Designing an antibody Fv against Pseudomonas HslU

The target is a Pseudomonas protein, or one domain of it, annotated as HslU, the ATP-binding subunit of the Hsl protease. Its binding site spans helices and loops, combining a hydrophobic patch with polar and charged side chains.

Target sequence: MSKIASPVSQARDSYELVGRRIQRLIAAPGVQKVQVVTVARNDDESPEAWQQVLQEIEDTSGVRMERLESGAVRIGWREYCEA

Starting Fv: VH: DVQLQESGPSLVKPSQTLSLTCSVTGDLISSQFWSWIRKFPGNRLEYMGYVYFKIFSYYNPSLKSRISITRDTSKNQYYLDLNSVTTEDTATYYCANILRGYWGQGTLVTVSA VL: DIVLTQSPATLSVTPGNSVSLSCRASQSIDDYLHWYQQKSHESPRLLIKFASELQSGIPSRFSGSGSGTDFTLSINSVETEDFGMYFCQQADSSTHTFGGGTKLEIK

The predicted pose of the binder on its target:
Amino acid sequence: MSKIASPVSQARDSYELVGRRIQRLIAAPGVQKVQVVTVARNDDESPEAWQQVLQEIEDTSGVRMERLESGAVRIGWREYCEA
Amino acid sequence: DVQLQESGPSLVKPSQTLSLTCSVTGDLISSQFWSWIRKFPGNRLEYMGYVYFKIFSYYNPSLKSRISITRDTSKNQYYLDLNSVTTEDTATYYCANILRGYWGQGTLVTVSA
Amino acid sequence: DIVLTQSPATLSVTPGNSVSLSCRASQSIDDYLHWYQQKSHESPRLLIKFASELQSGIPSRFSGSGSGTDFTLSINSVETEDFGMYFCQQADSSTHTFGGGTKLEIK
């Protein structure tokens, strides 16, 4: 435990961990070429942090988000959405 | 068509913050990578970082403690702040959407006492 | 950082002849390599993306090839408007890097 923090600090850390993981997936050059990615919550990630990150992405204009039966989410933008 | 235009001061004193604005017309900034790149004297190009979606940004590690890139989707603008500048930060600064091939005209910023 | 080495640094050519410009990466970057043209006092202009995909609006005399570490930009039948600087850029790592450039000049 490199950090002992209040509930607010722990919630921010969870949000930032999920956000950085999704950012890395979206920024991958292969994903940027096709402009669609499917992501799923890791078991060790807070469901609340997960939902908050997804909501902020979905609030971005030009983004289409589809929730799959598996619980995964398909996020598409620009060329994927402009078909 | 899409146009990008840089604006801000052309002269900044050492130790101050360099602040630039990129104004985008013809497309919305919300779902694409919007970057800052600079070109030093001698034609060396350096990628500075990007903003993407509402919440993602990336900064070149060489600038990480000094750089901030932010956006205002209601104005369709994004911004560069580079703190604690020195004369080695003198360069032409470009805003760009690299993958789409959109670049601003560039703005020369000189850091001088 | 991934280093891109462009050669030659300067290439002199008579209009009408064809040329090839080289970009070599310090490690494999698959096909995540883009080519730009920059003329004096202008912004960079994207020519080729993903090593070989011609950007819309770019003349077909431009073409790109290569993957991994060795990449080539070819200009078939160089025209006077083609003189200027050419840069390669990799997009494989989060910190994108640029080559040092090749100056294409009239012989």
């Amino acid at each position: 435990m490199s950090k002992i923090a209040s509930p607010v600090s722990q919630a921010r850390d969870s949000y930032e961990l999920v956000g950085r993981r999704i950012q890395r997936l979206i920024a991958a050059p292969g994903v940027q070429k096709v402009q669609v990615v499917t992501v799923a919550r890791n078991d060790d990630e807070s469901p609340e942090a997960w939902q908050q990150v997804l909501q902020e992405i979905e609030d971005t204009s030009g983004v289409r988000m589809e929730r799959l039966e598996s619980g995964a989410v398909r996020i598409g933008w620009r060329e994927y959405c402009e078909a | 068509d899409v146009q990008l235009q840089e604006s801000g001061p052309s002269l900044v004193k050492p130790s101050q913050t360099l602040s630039l604005t990129c104004s985008v017309t013809g497309d919305l900034i919300s779902s694409q990578f919007w970057s800052w790149i600079r070109k030093f004297p001698g034609n060396r190009l350096e990628y500075m970082g990007y903003v993407y979606f509402k919440i993602f940004s990336y900064y070149n590690p060489s600038l990480k403690s000094r750089i901030s890139i932010t956006r205002d989707t209601s104005k369709n603008q994004y911004y560069l702040d580079l703190n604690s500048v020195t004369t080695e930060d003198t360069a032409t600064y470009y805003c760009a959407n690299i993958l789409r091939g959109y670049w601003g005209q560039g703005t020369l910023v000189t850091v001088s006492a | 950082d991934i280093v891109l080495t462009q050669s030659p640094a300067t290439l002199s050519v008579t209009p009408g002849n064809s040329v090839s410009l080289s970009c070599r990466a310090s490690q494999s970057i698959d096909d995540y390599l883009h080519w730009y043209q920059q003329k004096s006092h202008e912004s960079p202009r994207l020519l080729i993306k993903f090593a070989s995909e011609l950007q819309s609006g770019i003349p077909s005399r431009f073409s790109g090839s290569g993957s991994g570490t060795d990449f080539t930009l070819s200009i078939n039948s160089v025209e006077t408007e083609d003189f200027g600087m050419y840069f390669c850029q990799q997009a494989d790592s989060s910190t994108h890097t640029f080559g040092g450039g090749t100056k294409l000049e009239i012989k």

Binder residues are marked HC (heavy chain) or LC (light chain); unmarked residues are the target's. Numbering runs sequentially along each chain, not by an antibody scheme. All structures and binding outcomes here are computed, not measured.

1. What follows from histidine in place of HC Tyr58, which grazes Gln23, and leucine in place of LC Phe50, which rests against Lys33? Result: The pair is predicted to weaken binding. No reliable pose emerges, but leucine may cover the lysine's hydrocarbon stem less well than a ring.

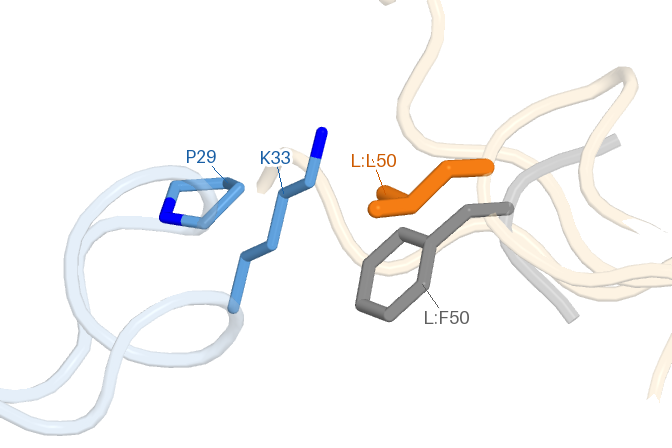
Leucine (orange) in place of LC Phe50 (gray), with target Pro29 and Lys33 (blue). Only one of the repeated predictions is pictured each time, with dashes for its possible hydrogen bonds; the discussion ignores those that don't recur across predictions.

2. HC Phe33 contacts Ala27 and Gln32, while HC Phe56 covers Gly19, Ile22, Gln23 and Ile57. What if they become histidine and threonine, respectively? Result: Predicted binding weakens. The pose is uncertain, though reduced hydrophobic surface is a plausible cause.

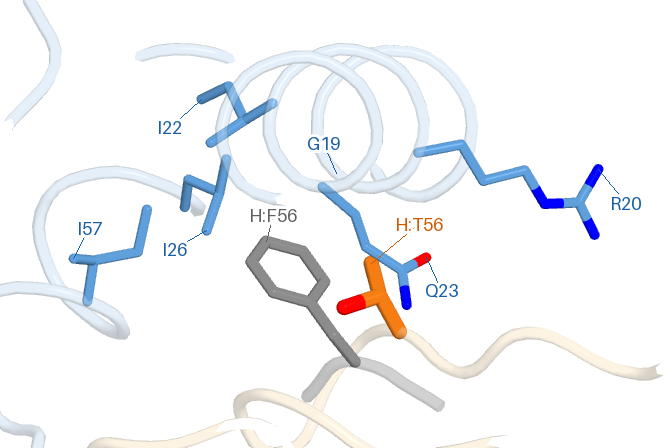
Threonine in place of HC Phe56, with Gly19, Ile22, Gln23 and Ile57.

3. HC Tyr52 contacts Ile26 and hydrogen-bonds to Gln32 and Trp77. What about leucine there, with tyrosine in place of HC Phe56 beside Ile22 and Ile57? Result: Predicted binding is essentially unchanged, and the start remains the baseline. HC Leu52 meets Gln23 and Ile26, while HC Tyr56 shifts toward Tyr15, Glu16 and Arg20. New packing may offset the lost hydrogen bonds.

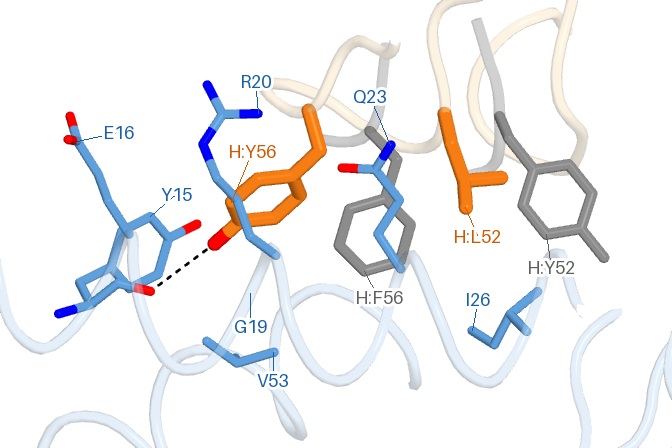
Tyrosine in place of HC Phe56 and leucine in place of HC Tyr52, with Tyr15, Arg20 and Ile26.

4. HC Phe53 nestles among Ile26, Ile57, Thr60, Val63 and Trp77, and HC Ile55 touches Glu56. How do glutamate and tryptophan, respectively, fare there? Result: This variant is predicted to weaken binding. Its placement is unresolved, but burying a charge in the hydrophobic patch would probably be costly.

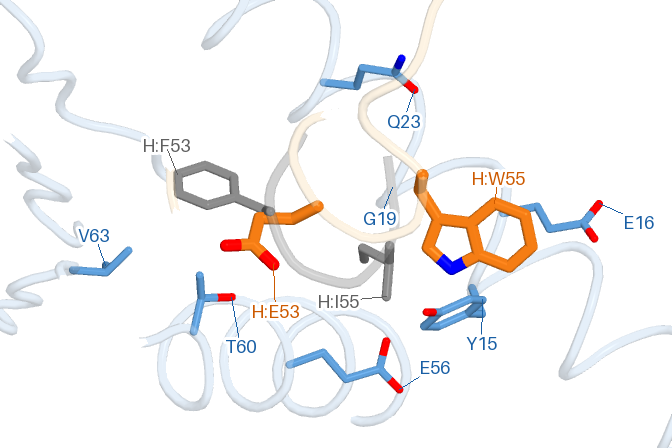
Tryptophan in place of HC Ile55 and glutamate in place of HC Phe53, overlaid on the earlier pose with Glu56, Thr60 and Val63.

5. What comes of aspartate in place of HC Gln32, which lies against Arg78, and glutamate in place of LC Asp31, which salt-bridges Lys33? Result: The swaps are predicted to strengthen binding greatly, setting a new baseline. HC Asp32 adds a salt bridge to Arg78 and a hydrogen bond to Gln35; LC Glu31 keeps the Lys33 bridge. The added charge pairing likely helps, though neither swap is tested alone.

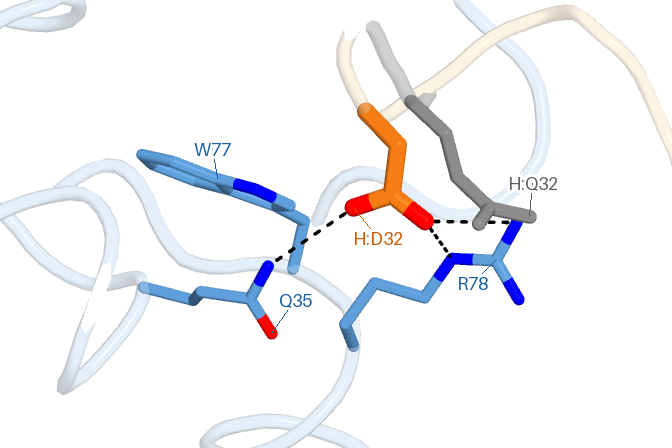
Aspartate in place of HC Gln32, with Gln35, Trp77 and Arg78.

6. What about alanine in place of HC Asp32, partner of Gln35 and Arg78, and arginine in place of HC Tyr52, partner of Ile26, Gln32 and Trp77? Result: Predicted binding weakens sharply, with no dependable pose. Alanine cannot form the salt bridge, and arginine may sit poorly beside hydrophobic residues.

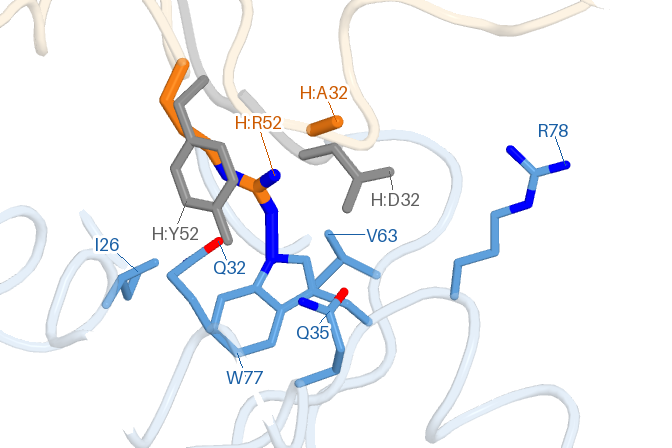
Arginine in place of HC Tyr52 and alanine in place of HC Asp32, with Ile26, Trp77 and Arg78.

7. HC Phe53 occupies the hydrophobic patch, here including Ile75, and HC Arg100 lies against the like-charged Arg78. What if they become tyrosine and lysine, respectively? Result: Much weaker binding is predicted. HC Lys100 bridges to Glu79, but HC Tyr53 retains only Ile57 and Thr60, and HC Tyr52 loses its hydrogen bonds. The patch may not accommodate a hydroxyl.

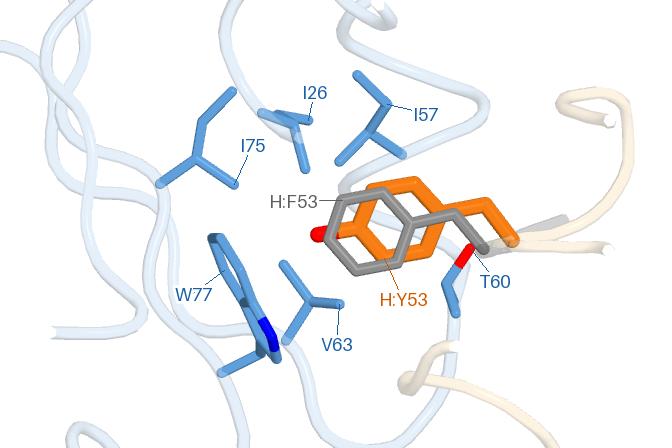
Tyrosine in place of HC Phe53, with Ile26, Ile57, Val63 and Trp77.

8. How does leucine fare in place of HC Phe53 in that patch, with glutamine in place of HC Leu99, which brushes Gln32 and Gln35? Result: Together they are predicted to weaken binding. HC Gln99 bonds to the Gln32 backbone, but HC Leu53 reaches only Ile57 and Thr60, and HC Tyr52 again loses its hydrogen bonds. Leucine probably underfills the site.

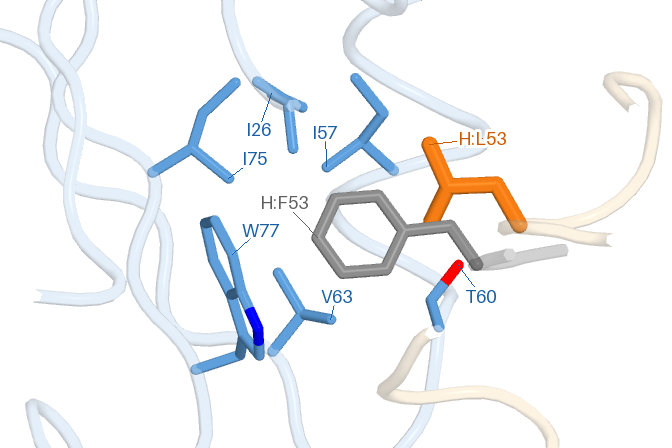
Leucine in place of HC Phe53, with Ile26, Ile57, Thr60 and Trp77.

9. What happens with tyrosine in place of HC Ile55, against Glu56, and lysine in place of LC Tyr32, against Pro29 and Gly30? Result: Predicted binding drops steeply. No trustworthy pose is found; flexible lysine may be a poor substitute for a ring on proline and glycine.

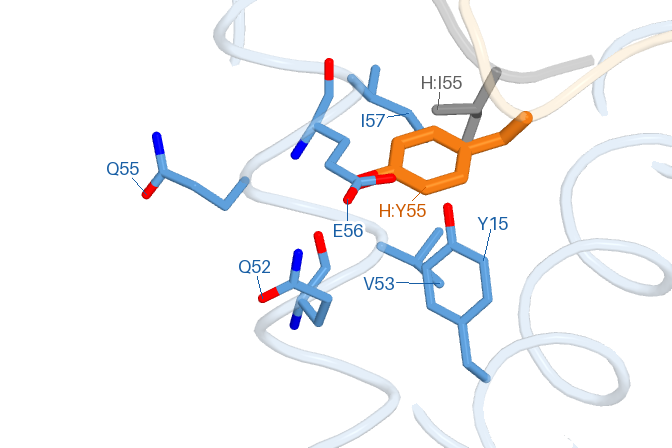
Tyrosine in place of HC Ile55, overlaid on the earlier pose with Tyr15, Val53 and Glu56.

10. What about tyrosine in place of HC Asp27, which salt-bridges Arg78, and serine in place of LC Tyr32 over Pro29 and Gly30? Result: The variant is predicted to weaken binding greatly. Its contacts are uncertain, and losing either the charge or the light-chain ring could be responsible.

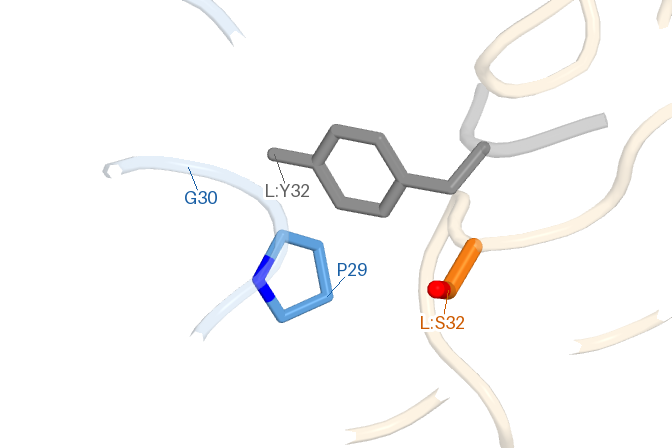
Serine in place of LC Tyr32, with Pro29 and Gly30.

11. HC Ser30 hydrogen-bonds to the Ser61 backbone, and HC Tyr58 skims Gln23. What if they become glycine and glutamate, respectively? Result: The pair is predicted to strengthen binding and joins the baseline. Both new residues make only glancing contact. HC Tyr52 now bonds to the Gln23 backbone instead of Gln32, while other hydrogen bonds disappear. The contacts do not clearly explain the gain.

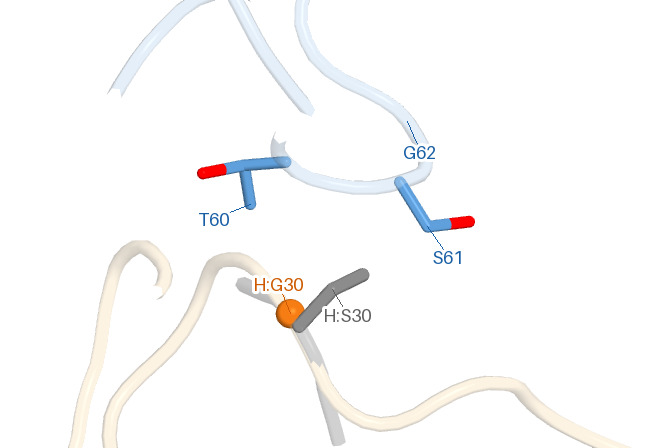
Glycine in place of HC Ser30, with Thr60, Ser61 and Gly62.

12. What follows from isoleucine in place of HC Tyr52, now on Gln23 and Ile26, and glutamate in place of HC Phe56, on Gly19, Gln23 and Ile57? Result: Binding is predicted to weaken. HC Ile52 only grazes Ile26, and HC Glu56 bridges to Arg20. That bridge apparently cannot repay the lost packing and hydrogen bonds.

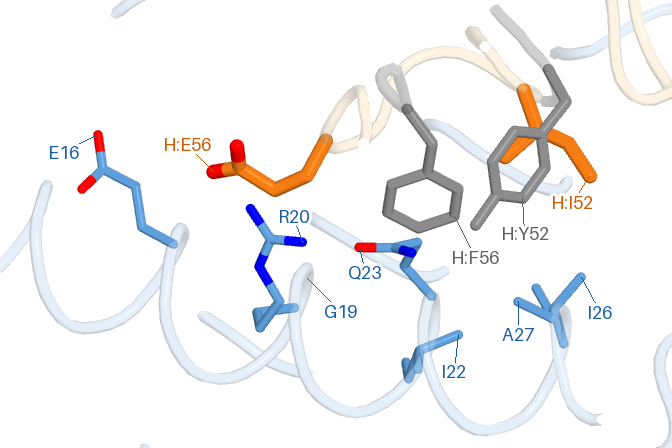
Glutamate in place of HC Phe56 and isoleucine in place of HC Tyr52, with Arg20, Gln23 and Ile26.

13. What about valine in place of HC Leu28, which brushes Ser61 and Arg78, and tryptophan in place of HC Phe53 in the hydrophobic patch? Result: The prediction is weaker binding. HC Val28 stays peripheral, while HC Trp53 gains Gln23 but leaves Val63 and Trp77, and HC Lys54 releases Asp59 and Thr60. The larger ring may displace the loop.

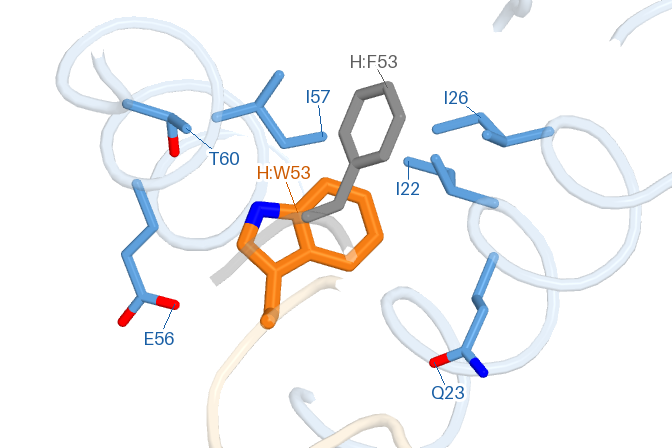
Tryptophan in place of HC Phe53, with the old binder overlaid on the new pose beside Gln23, Ile26 and Ile57.

14. HC Tyr52 contacts Gln23 and Ile26, while HC Glu58 scarcely reaches Gln23. How do histidine and valine, respectively, compare? Result: They are predicted to weaken binding. HC His52 meets Trp77 and HC Val58 meets Gln23, but HC Lys54 loses its links to Asp59 and Thr60, which may outweigh the new packing.

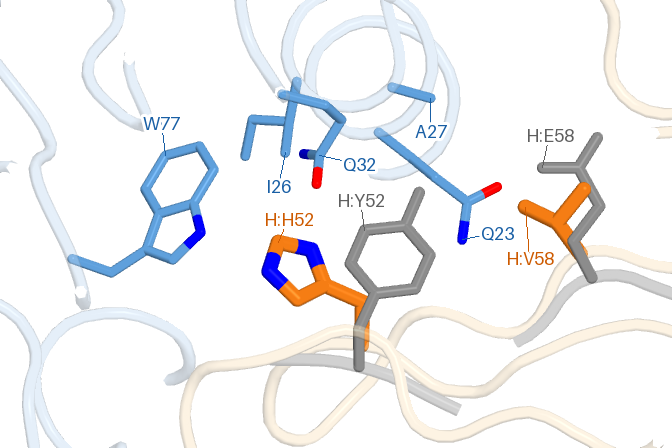
Histidine in place of HC Tyr52 and valine in place of HC Glu58, with Gln23, Ile26 and Trp77.

15. What comes of glutamine in place of HC Ser31, against Trp77, and methionine in place of HC Arg100, which contacts Arg78 and salt-bridges Glu82? Result: Predicted binding declines. HC Gln31 touches Gly62, HC Met100 keeps only Arg78, and HC Phe53 leaves Trp77. The missing bridge and Trp77 packing may both matter.

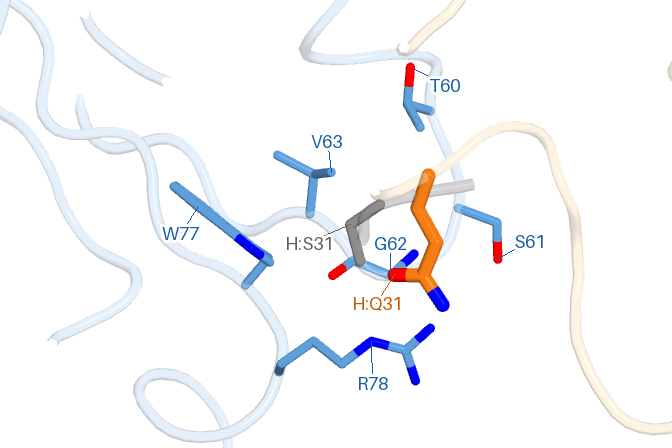
Glutamine in place of HC Ser31, with Gly62, Trp77 and Arg78.

16. What about methionine in place of HC Phe33, on Ala27 and Gln32, and glutamine in place of HC Tyr52, on Gln23 and Ile26? Result: This variant is predicted to strengthen binding and becomes the baseline. HC Met33 rests against Gln32, and HC Gln52 hydrogen-bonds to it. HC Tyr50 regains its Gln23 bond, and HC Glu58 bridges to Arg24. Slimmer side chains may let these polar partners meet.

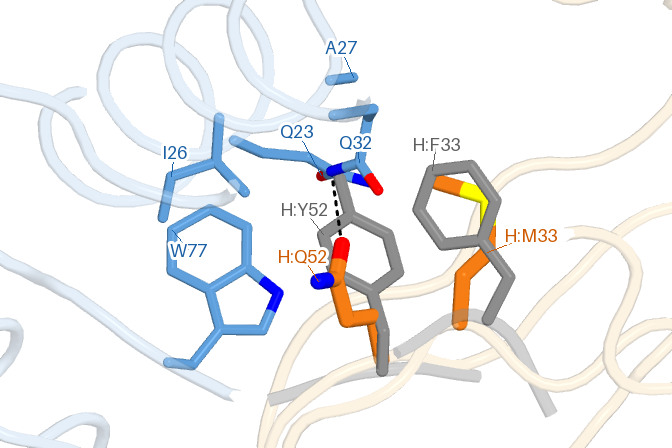
Glutamine in place of HC Tyr52 and methionine in place of HC Phe33, with Gln23, Ala27 and Gln32.

17. HC Arg100 now bridges Glu79 and Glu82 beside Arg78, and LC Phe50 lies against Lys33. What if they become serine and glutamine, respectively? Result: A large loss of binding is predicted. HC Ser100 makes no lasting contact, LC Gln50 only skims Lys33, and LC Glu31 loses its bridge. Both charged regions appear to lose support.

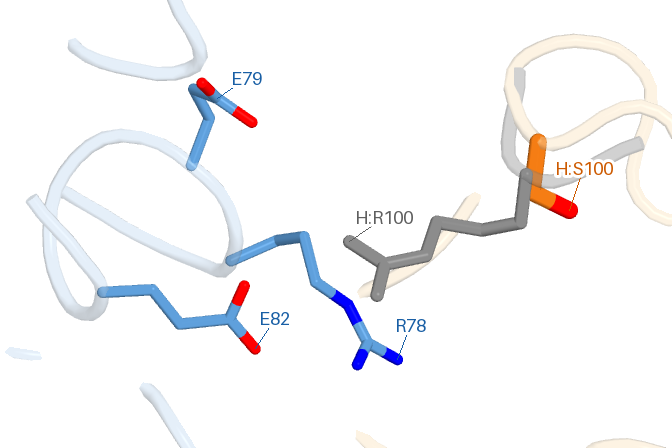
Serine in place of HC Arg100, with Arg78, Glu79 and Glu82.

18. What happens with glutamate in place of HC Asp32, paired with Arg78, and threonine in place of HC Ser57, whose backbone bonds to Gln23? Result: Predicted binding holds about level, so the baseline stays. Both interactions survive, and HC Glu32 also bonds to Gln35. Gains and losses elsewhere seem to balance.

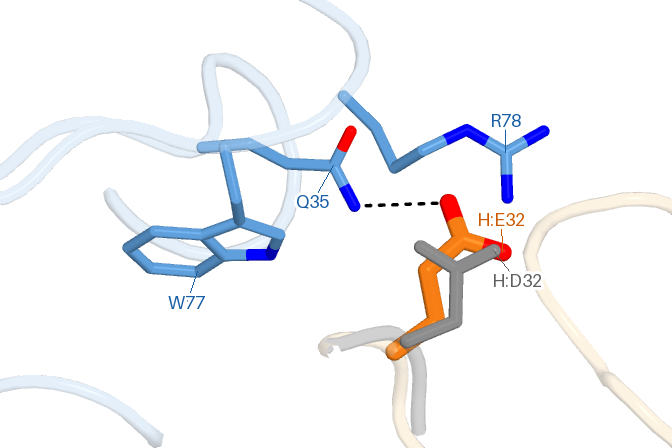
Glutamate in place of HC Asp32, with Gln35, Trp77 and Arg78.

The best design is variant 16, predicted to bind far more strongly than the start. It carries HC Gly30, HC Asp32, HC Met33, HC Gln52, HC Glu58 and LC Glu31.

Final Fv: VH: DVQLQESGPSLVKPSQTLSLTCSVTGDLIGSDMWSWIRKFPGNRLEYMGYVQFKIFSEYNPSLKSRISITRDTSKNQYYLDLNSVTTEDTATYYCANILRGYWGQGTLVTVSA VL: DIVLTQSPATLSVTPGNSVSLSCRASQSIDEYLHWYQQKSHESPRLLIKFASELQSGIPSRFSGSGSGTDFTLSINSVETEDFGMYFCQQADSSTHTFGGGTKLEIK

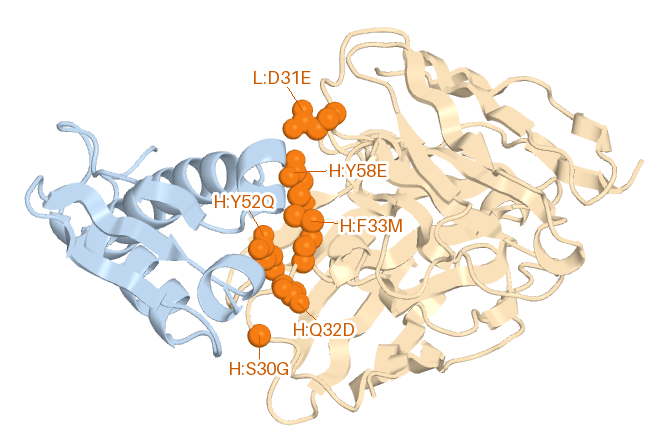
The final complex, with the target pale blue, the binder pale orange and side chains changed from the start as orange spheres.

Because the swaps come in pairs, preferences at single positions are inferences. The predictions favor a hydrophobic center, with HC Phe53 among Ile26, Ile57, Val63 and Trp77 and an aromatic ring at HC position 56. They also favor keeping LC Tyr32 over Pro29 and Gly30, and LC Phe50 against Lys33.

Around these, they favor complementary charges: acids at HC positions 27 and 32 for Arg78, HC Glu58 for Arg24, LC Glu31 and LC Glu53 for Lys33, and HC Arg100 for Glu79 and Glu82. Near Gln32, the flexible HC Met33 and HC Gln52 together are preferred to the original rings. The predictions argue against resizing HC Phe53 or making it polar, removing the rings of HC Phe56, LC Tyr32 or LC Phe50, enlarging HC Ile55, and giving up the salt bridges around Arg78.